The target is a bacterial cupin domain-containing protein.

Target sequence: MGSSLERIISTGQTTPAGEWYDQDTDEWVILLQGEAEISYADGSTIKLGKGDYVFIPAHQKHRIEYTTSEPACLWLAVHVNKGNPERN

Starting binder sequence: NLEALLSLPPRRFLIEVMKKLLRKEGVKVEGSSDEEIIEKMRKVDLEEMKRLKIKGEHRTPVTL

Predicted starting complex, target first:
């Protein structure tokens, strides 16, 4: 089982229309500055401000609907690999 | 160990990760509230962004 941490800076970037993130890792992400909105394939959304976090399971499709540029969004993300999916 | 941290409630997990990062940067974390930890982490990241002259979307690996 592996994990990684990354710092992410967003300055108004959004996921292009019709596209979705679909990742192999579970992700915990917290917003440290700015405001953002994430949407999911089921139509639900979550709005984030400073100190808010979200858990995104592996392969849960999501998109960034909104990020602020002034101030820039600062995120901390922890990605956790599912090291045992093939063990039964 | 990461597996032990993953057993924590999600907010506590993230706060403990940030505390470890702050200690690595030489920043005092004892006695800080969760909100103070978040603010300290924000300031560290802002200073790093300025030092590296980062002006757009950027992803940087971080090591505990």
């Amino acid at each position: 089982m592996g994990s990684s941490l990354e710092r992410i800076i967003s300055t108004g970037q959004t996921t292009p229309a019709g596209e979705w993130y679909d990742q192999d890792t579970d992700e915990w992400v917290i917003l440290l500055q700015g405001e953002a909105e994430i949407s999911y394939a089921d139509g639900s959304t979550i709005k984030l401000g400073k100190g808010d976090y979200v858990f995104i399971p592996a392969h849960q499709k999501h998109r960034i609907e909104y990020t602020t540029s002034e101030p820039a969004c600062l995120w901390l993300a922890v990605h956790v690999n599912k090291g045992n999916p093939e063990r039964n | 160990n990461l597996e032990a941290l993953l057993s924590l409630p999600p907010r506590r997990f993230l706060i403990e990760v940030m505390k470890k990062l702050l200690r690595k940067e030489g920043v005092k974390v004892e006695g800080s509230s969760d909100e103070e930890i978040i603010e300290k982490m924000r300031k560290v990241d802002l200073e790093e962004m300025k030092r590296l002259k980062i002006k757009g979307e950027h992803r940087t690996p971080v090591t505990l």

All structures and binding effects described here are computed, not measured.

The first candidate carries the replacement V62I, in a binder loop where Val62 lies against target Leu5, Glu6 and Arg7 and forms a backbone hydrogen bond with Leu5. The variant is predicted to perform on par with the reference, the best design so far, which here is the starting binder. Isoleucine keeps these contacts, and binder Glu3 now meets target Met1. The extra carbon seems to add little, and valine stays.

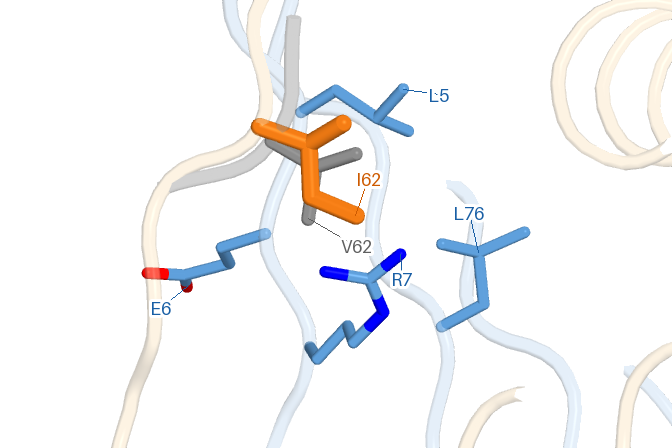
V62I beside target Leu5, Glu6, Arg7 and Leu76, with the old side chain gray, the new one orange and target residues blue. The close-ups each come from a single predicted structure, whose polar contacts are dashed; a bond that most other predictions lack is treated as absent in the text.

The next candidate combines L6A and R12Q. Leu6, in the binder's first helix, touches target Val80, while Arg12, in the second, has no lasting partner on the target. In predicted binding, candidate and reference tie. Neither new residue makes a persistent contact, suggesting that the Val80 contact is dispensable, although the two replacements could offset each other. Neither is kept.

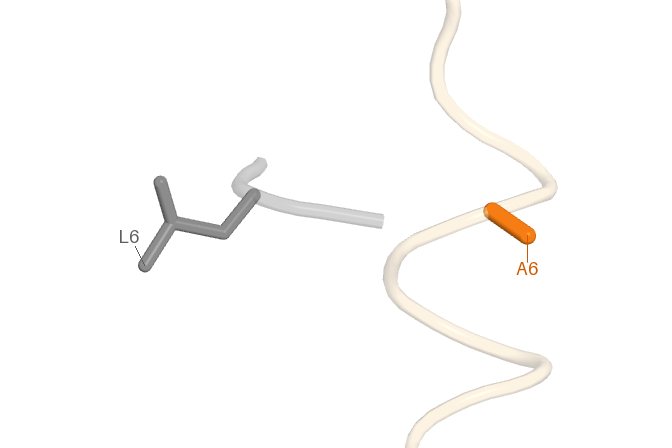
L6A, with the old binder laid onto the new pose and no target residue close enough to draw.

R42G removes a third-helix side chain that rests on target Leu32 and Gln33, hydrogen-bonds to Gln33 and lies near the like charge of target Lys50. The computed consequence is preserved binding. Glycine only grazes target Leu32 and Leu74, while binder Met18 and Ile38 pick up Leu32, the latter giving up target Ile30 and Gly51. This repacking and the relief of repulsion may balance the lost hydrogen bond. The reference keeps Arg42.

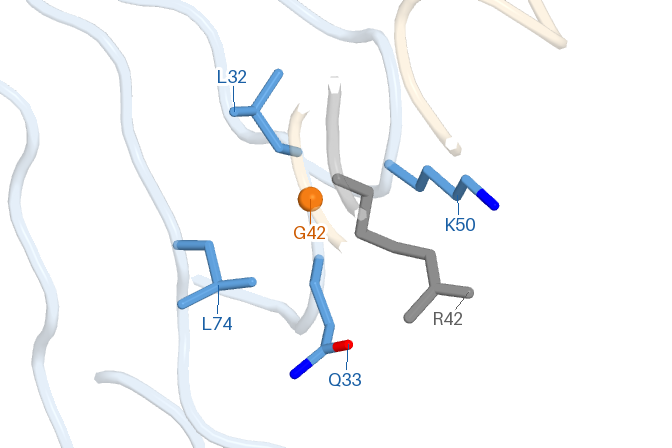
R42G with target Leu32, Gln33, Lys50 and Leu74.

M41F places an aromatic ring in the same helix, where Met41 touches target Leu32. Against the target, this variant is expected to do about as well as the reference. The ring reaches both Leu32 and Leu76 of the target, but the wider contact brings no evident benefit. Either hydrophobic side chain appears adequate, and methionine remains.

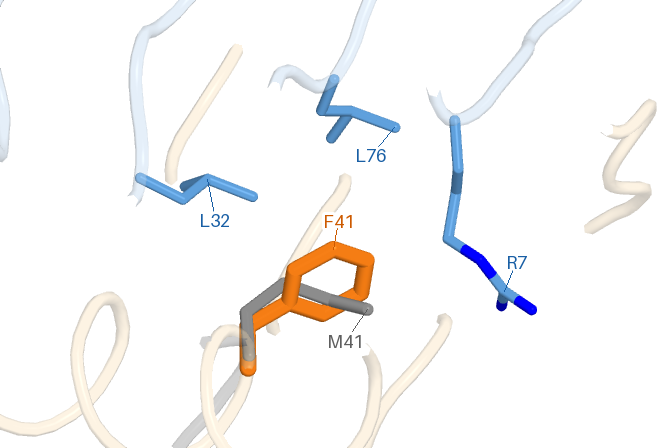
M41F with target Arg7, Leu32 and Leu76.

L14F alters the binder's second helix, where Leu14 sits against target Ile30 and Tyr53. Compared with the reference, the predicted advantage goes to the variant. Phe14 holds both partners and adds target Trp28, Val29 and Leu76, although binder Phe13 loses Trp28 and binder Ile38 loses target Ile30 and Gly51. A broad, flat ring probably covers this hydrophobic face of the target's strands more fully than leucine can. The candidate becomes the reference.

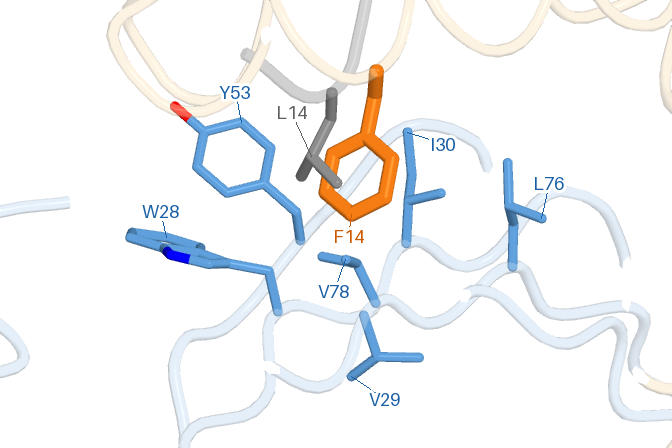
L14F with target Trp28, Val29, Ile30, Tyr53, Leu76 and Val78.

D45P and L46R come together in the third helix. Binder Asp45 lies against target Arg7 and forms a salt bridge with it, while binder Leu46 only brushes target Gln33 and Leu74. The modelled consequence is greatly weakened binding. No reliable bound arrangement emerges, so new contacts cannot be assigned. Proline removes the salt bridge and may distort the helix, and arginine may be repelled by target Arg7, but their effects cannot be separated. Both are discarded.

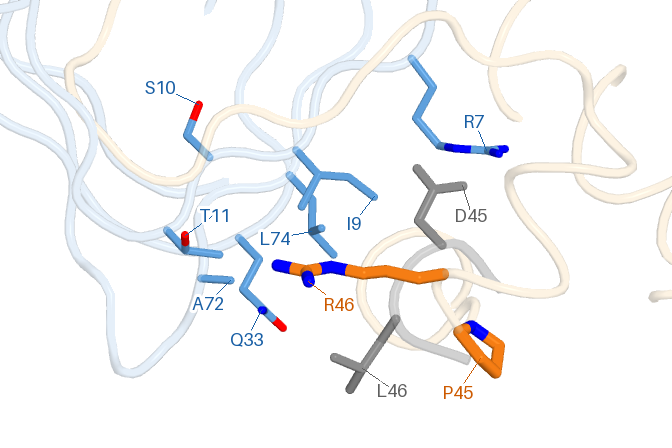
D45P and L46R laid onto the earlier design's pose, with target residues including Arg7, Ile9, Gln33 and Leu74.

L6Q changes the first-helix leucine that touches target Val80. This variant is predicted to perform worse than the reference and is set aside. Gln6 leaves Val80 and hydrogen-bonds to target Ser3. Because alanine, alongside R12Q, lost the same contact without evident harm, the likelier cost lies in glutamine itself, whose amide may shed water that one hydrogen bond does not make up for.

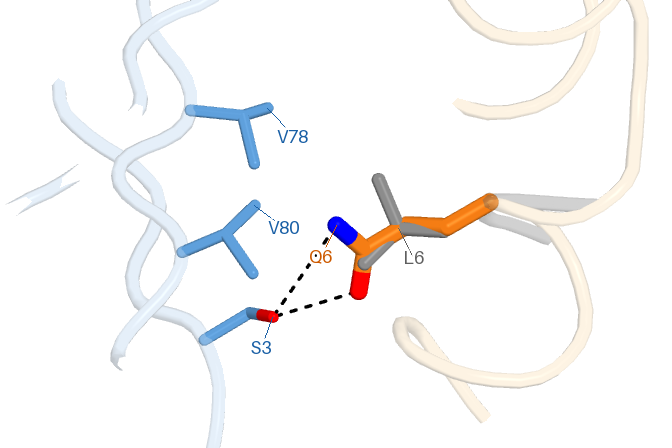
L6Q with target Ser3, Val78 and Val80.

P10S replaces a proline in the binder's second helix that lies against target Trp28 and Tyr53. In computed binding, the reference has the advantage, so Pro10 stays. Serine touches the same two residues, and the contacts alone do not explain the difference. Proline's nonpolar ring may suit the aromatic pair better than a hydroxyl does, and its rigidity may steady the beginning of the helix.

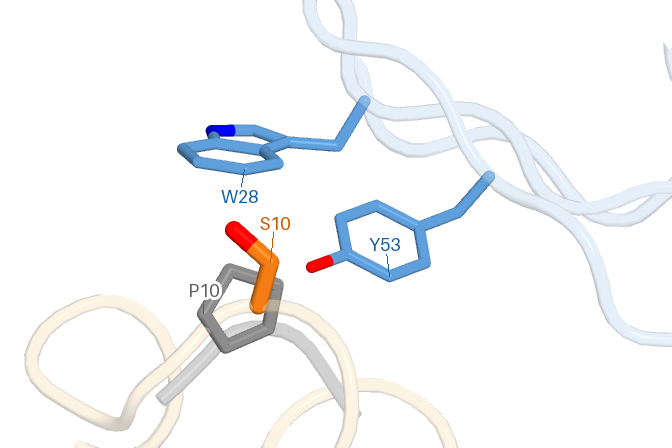
P10S with target Trp28 and Tyr53.

L46E puts an acid in the third helix, where Leu46 makes only glancing contact with target Gln33 and Leu74. The predicted consequence is strengthened binding, and this candidate becomes the reference. Glu46 is just as peripheral. Elsewhere, binder Glu3 gains a hydrogen bond to the backbone of target Ser3, and binder Leu21 loses target Leu76. Local contacts offer no clear explanation, though a polar side chain may suit the edge of the interface better than leucine.

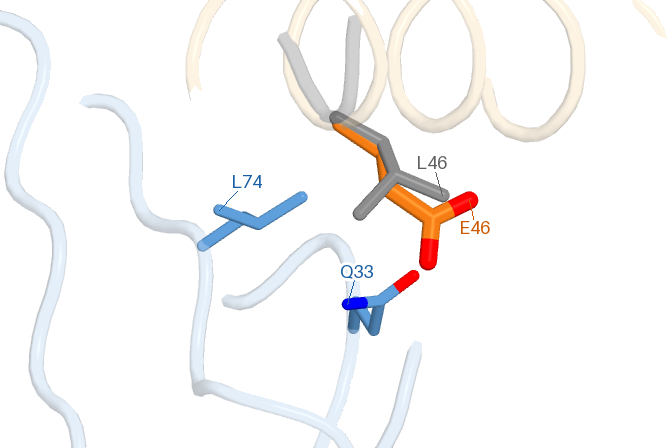
L46E with target Gln33 and Leu74.

Another candidate pairs F13M with E57L. Phe13, in the binder's second helix, touches target Val78, and Glu57, in its strand, skims target Ile8, Ile9, Gln13 and Tyr21. The variant is computed to outperform the reference, and both replacements are carried forward. Met13 reaches target Trp28 as well as Val78, Leu57 settles against Gln13, and binder Leu21 engages target Leu5 and Leu76. Flexible methionine may fit more easily beside binder Phe14, and leucine may improve packing along the strand, but neither can be credited alone.

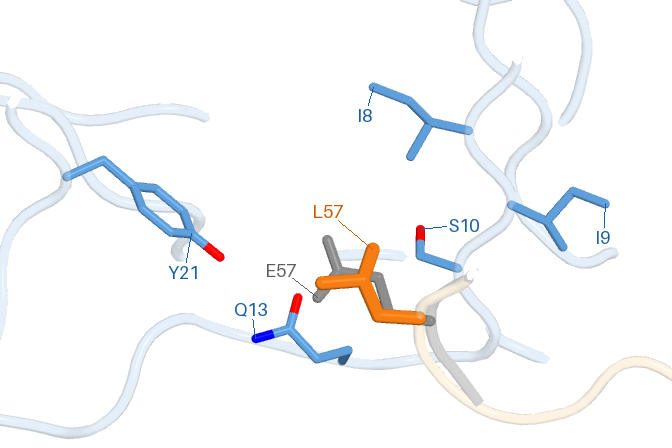
E57L with target Ile8, Ile9, Ser10, Gln13 and Tyr21.

E39D and V62A shorten two binder side chains. Glu39, in the third helix, forms a salt bridge with target Lys50, and Val62 lies along target Leu5, Glu6 and Arg7. The predicted result against the reference is a tie, and neither is adopted. Asp39 maintains the salt bridge, while Ala62 loses Glu6 but retains the backbone hydrogen bond to Leu5. Charge at the one position and backbone pairing at the other seem to matter more than side-chain length.

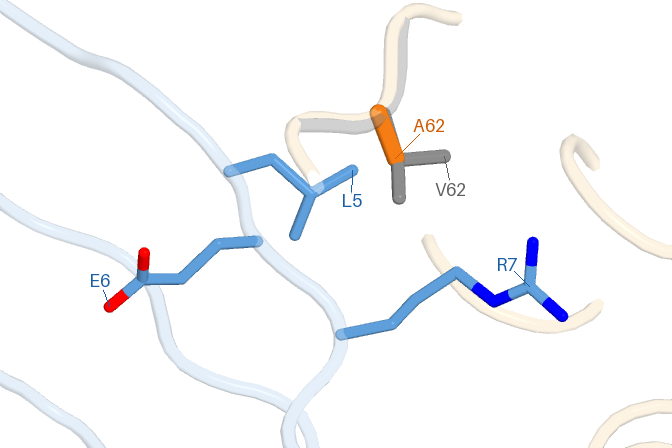
V62A with target Leu5, Glu6 and Arg7.

E46Q neutralizes the third-helix glutamate that lightly touches target Gln33 and Leu74. The expected consequence is preserved binding, and Glu46 remains. Glutamine makes the same faint contacts. The earlier gain over leucine therefore probably owes more to polarity than to negative charge.

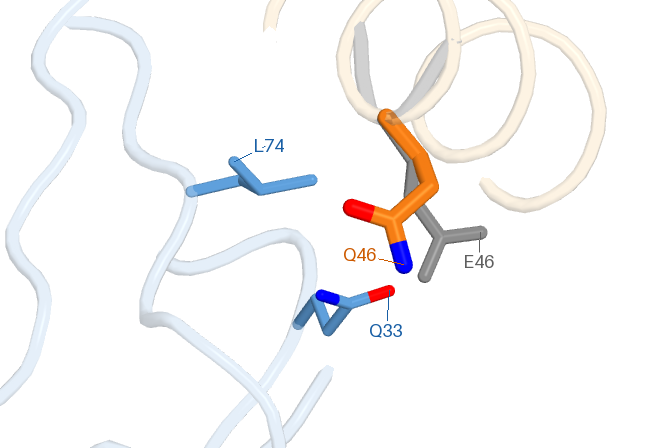
E46Q with target Gln33 and Leu74.

K55L changes a binder loop residue that scarcely reaches target Thr11. Against the target, the variant is modelled as level with the reference. Leucine engages Thr11 no more than lysine does, and elsewhere binder Arg42 and Arg59 lose their packing against target Leu32 and Glu6, respectively. Position 55 is probably too far out for a hydrophobic side chain to help, and lysine is retained.

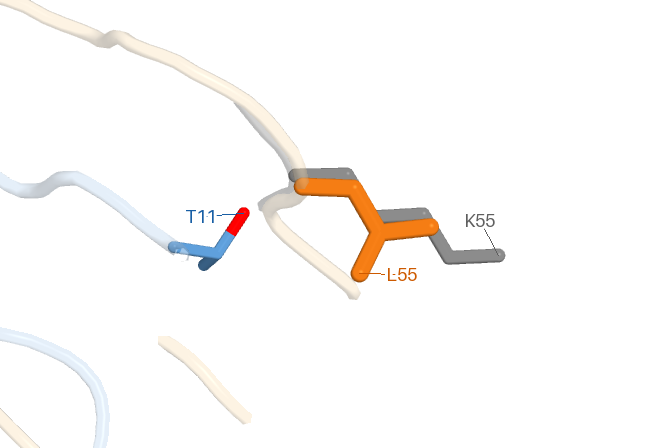
K55L with target Thr11.

D45Y exchanges the third-helix aspartate, the salt-bridge partner of target Arg7, for an aromatic residue. Predicted binding favors the reference, which keeps Asp45. Tyrosine touches target Arg7, Ile9, Leu32, Leu74 and Trp75 and hydrogen-bonds to the Trp75 backbone. However, the salt bridge is gone, and binder Arg42 and Val62 lose target Leu32 and Glu6, respectively. Pairing the charge of Arg7 appears to be worth more than the added surface, a reading consistent with the candidate that carried D45P.

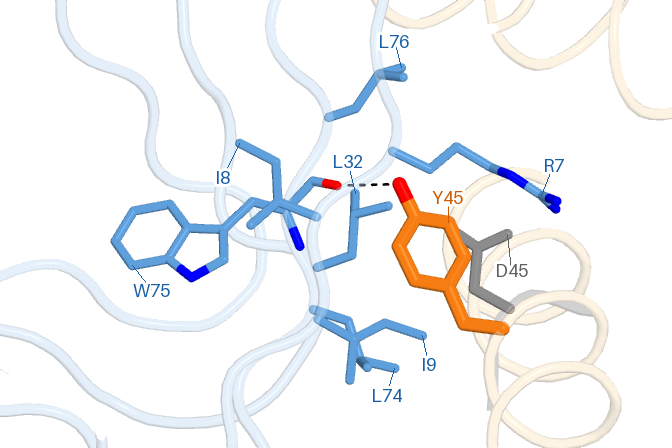
D45Y with target residues including Arg7, Ile9, Leu32, Leu74 and Trp75.

F14H substitutes one ring for another in the second helix, where Phe14 covers target Trp28, Val29, Ile30, Tyr53 and Leu76. The computed consequence is weakened binding, so Phe14 stays. Histidine keeps the first three partners and hydrogen-bonds to the Trp28 backbone, but loses Tyr53 and Leu76. Taken with the result for leucine, this suggests that the site rewards a side chain that is both broad and nonpolar.

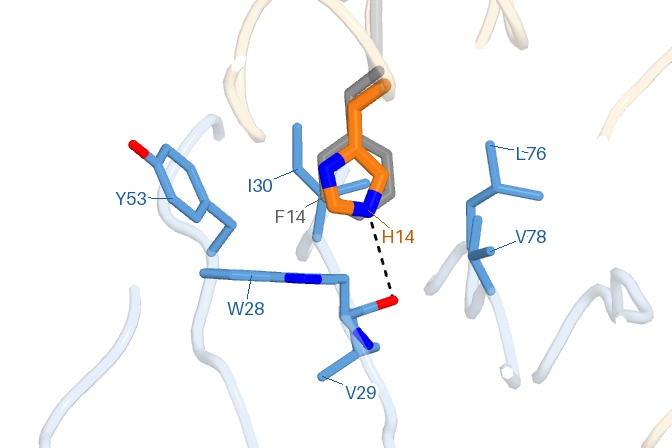
F14H with target Trp28, Val29, Ile30, Tyr53, Leu76 and Val78.

M13W enlarges the neighboring binder residue, a methionine that rests on target Trp28 and Val78. The variant is predicted to perform far worse than the reference and is dropped. Tryptophan touches the same two residues, and binder Glu3 loses a hydrogen bond to target Ser3, changes that hardly account for so large a decline. The rigid double ring may be too bulky beside binder Phe14, disturbing how the helices sit on the target.

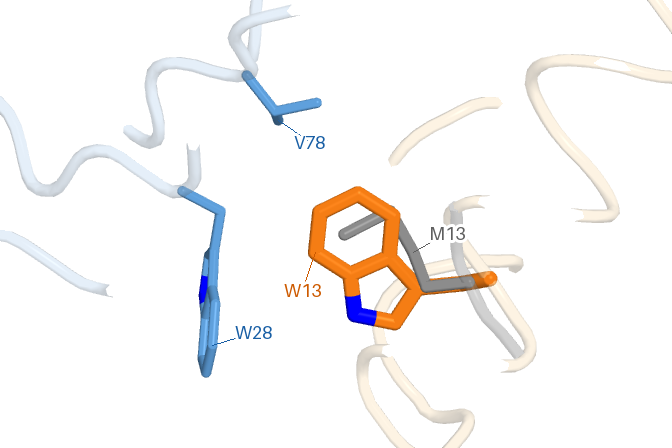
M13W with target Trp28 and Val78.

The best design overall carries F13M, L14F, L46E and E57L. It is predicted to bind far better than the starting binder, and its interface is modelled with confidence.

Final binder sequence: NLEALLSLPPRRMFIEVMKKLLRKEGVKVEGSSDEEIIEKMRKVDEEEMKRLKIKGLHRTPVTL

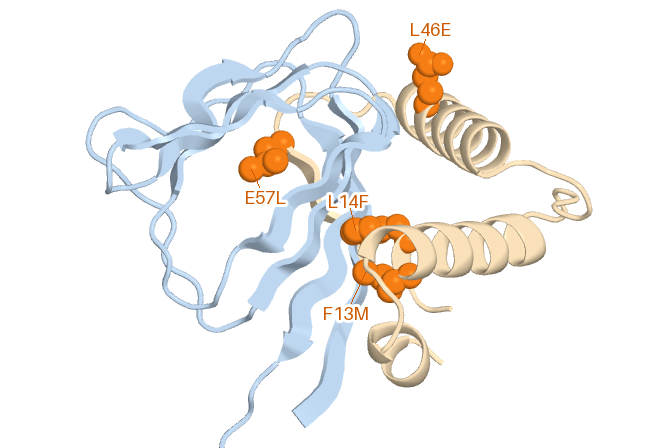
The final complex, with the target pale blue, the binder pale orange and the side chains that differ from the start as orange spheres.

The predictions favor a binder that covers the hydrophobic face of the target's strands with closely fitted nonpolar side chains. The binder's second helix is central to this. Position 14 does best with phenylalanine, spanning target Trp28, Val29, Ile30, Tyr53 and Leu76, and position 10 prefers proline to serine against Trp28 and Tyr53. Position 13 accommodates methionine, although its benefit is seen only together with leucine at binder position 57.

Around this core, the modelled interface relies on charge pairing and backbone hydrogen bonds. Aspartate is favored at binder position 45, opposite target Arg7, either acid serves at position 39, opposite target Lys50, and glutamate or glutamine suits the peripheral position 46. Binder His58, Thr60 and Val62 pair through their backbones with target Ile9, Arg7 and Leu5, which may explain why position 62 tolerates different sizes. Binder positions 41, 42 and 55 also accept the replacements tried.

The predictions argue against tryptophan at binder position 13, against the polar residues tried at 6, 10 and 14, against tyrosine at 45, and against proline at 45 combined with arginine at 46. An added hydrogen bond or a wider contact does not by itself improve predicted binding, particularly when it displaces a well-matched nonpolar side chain or a salt bridge.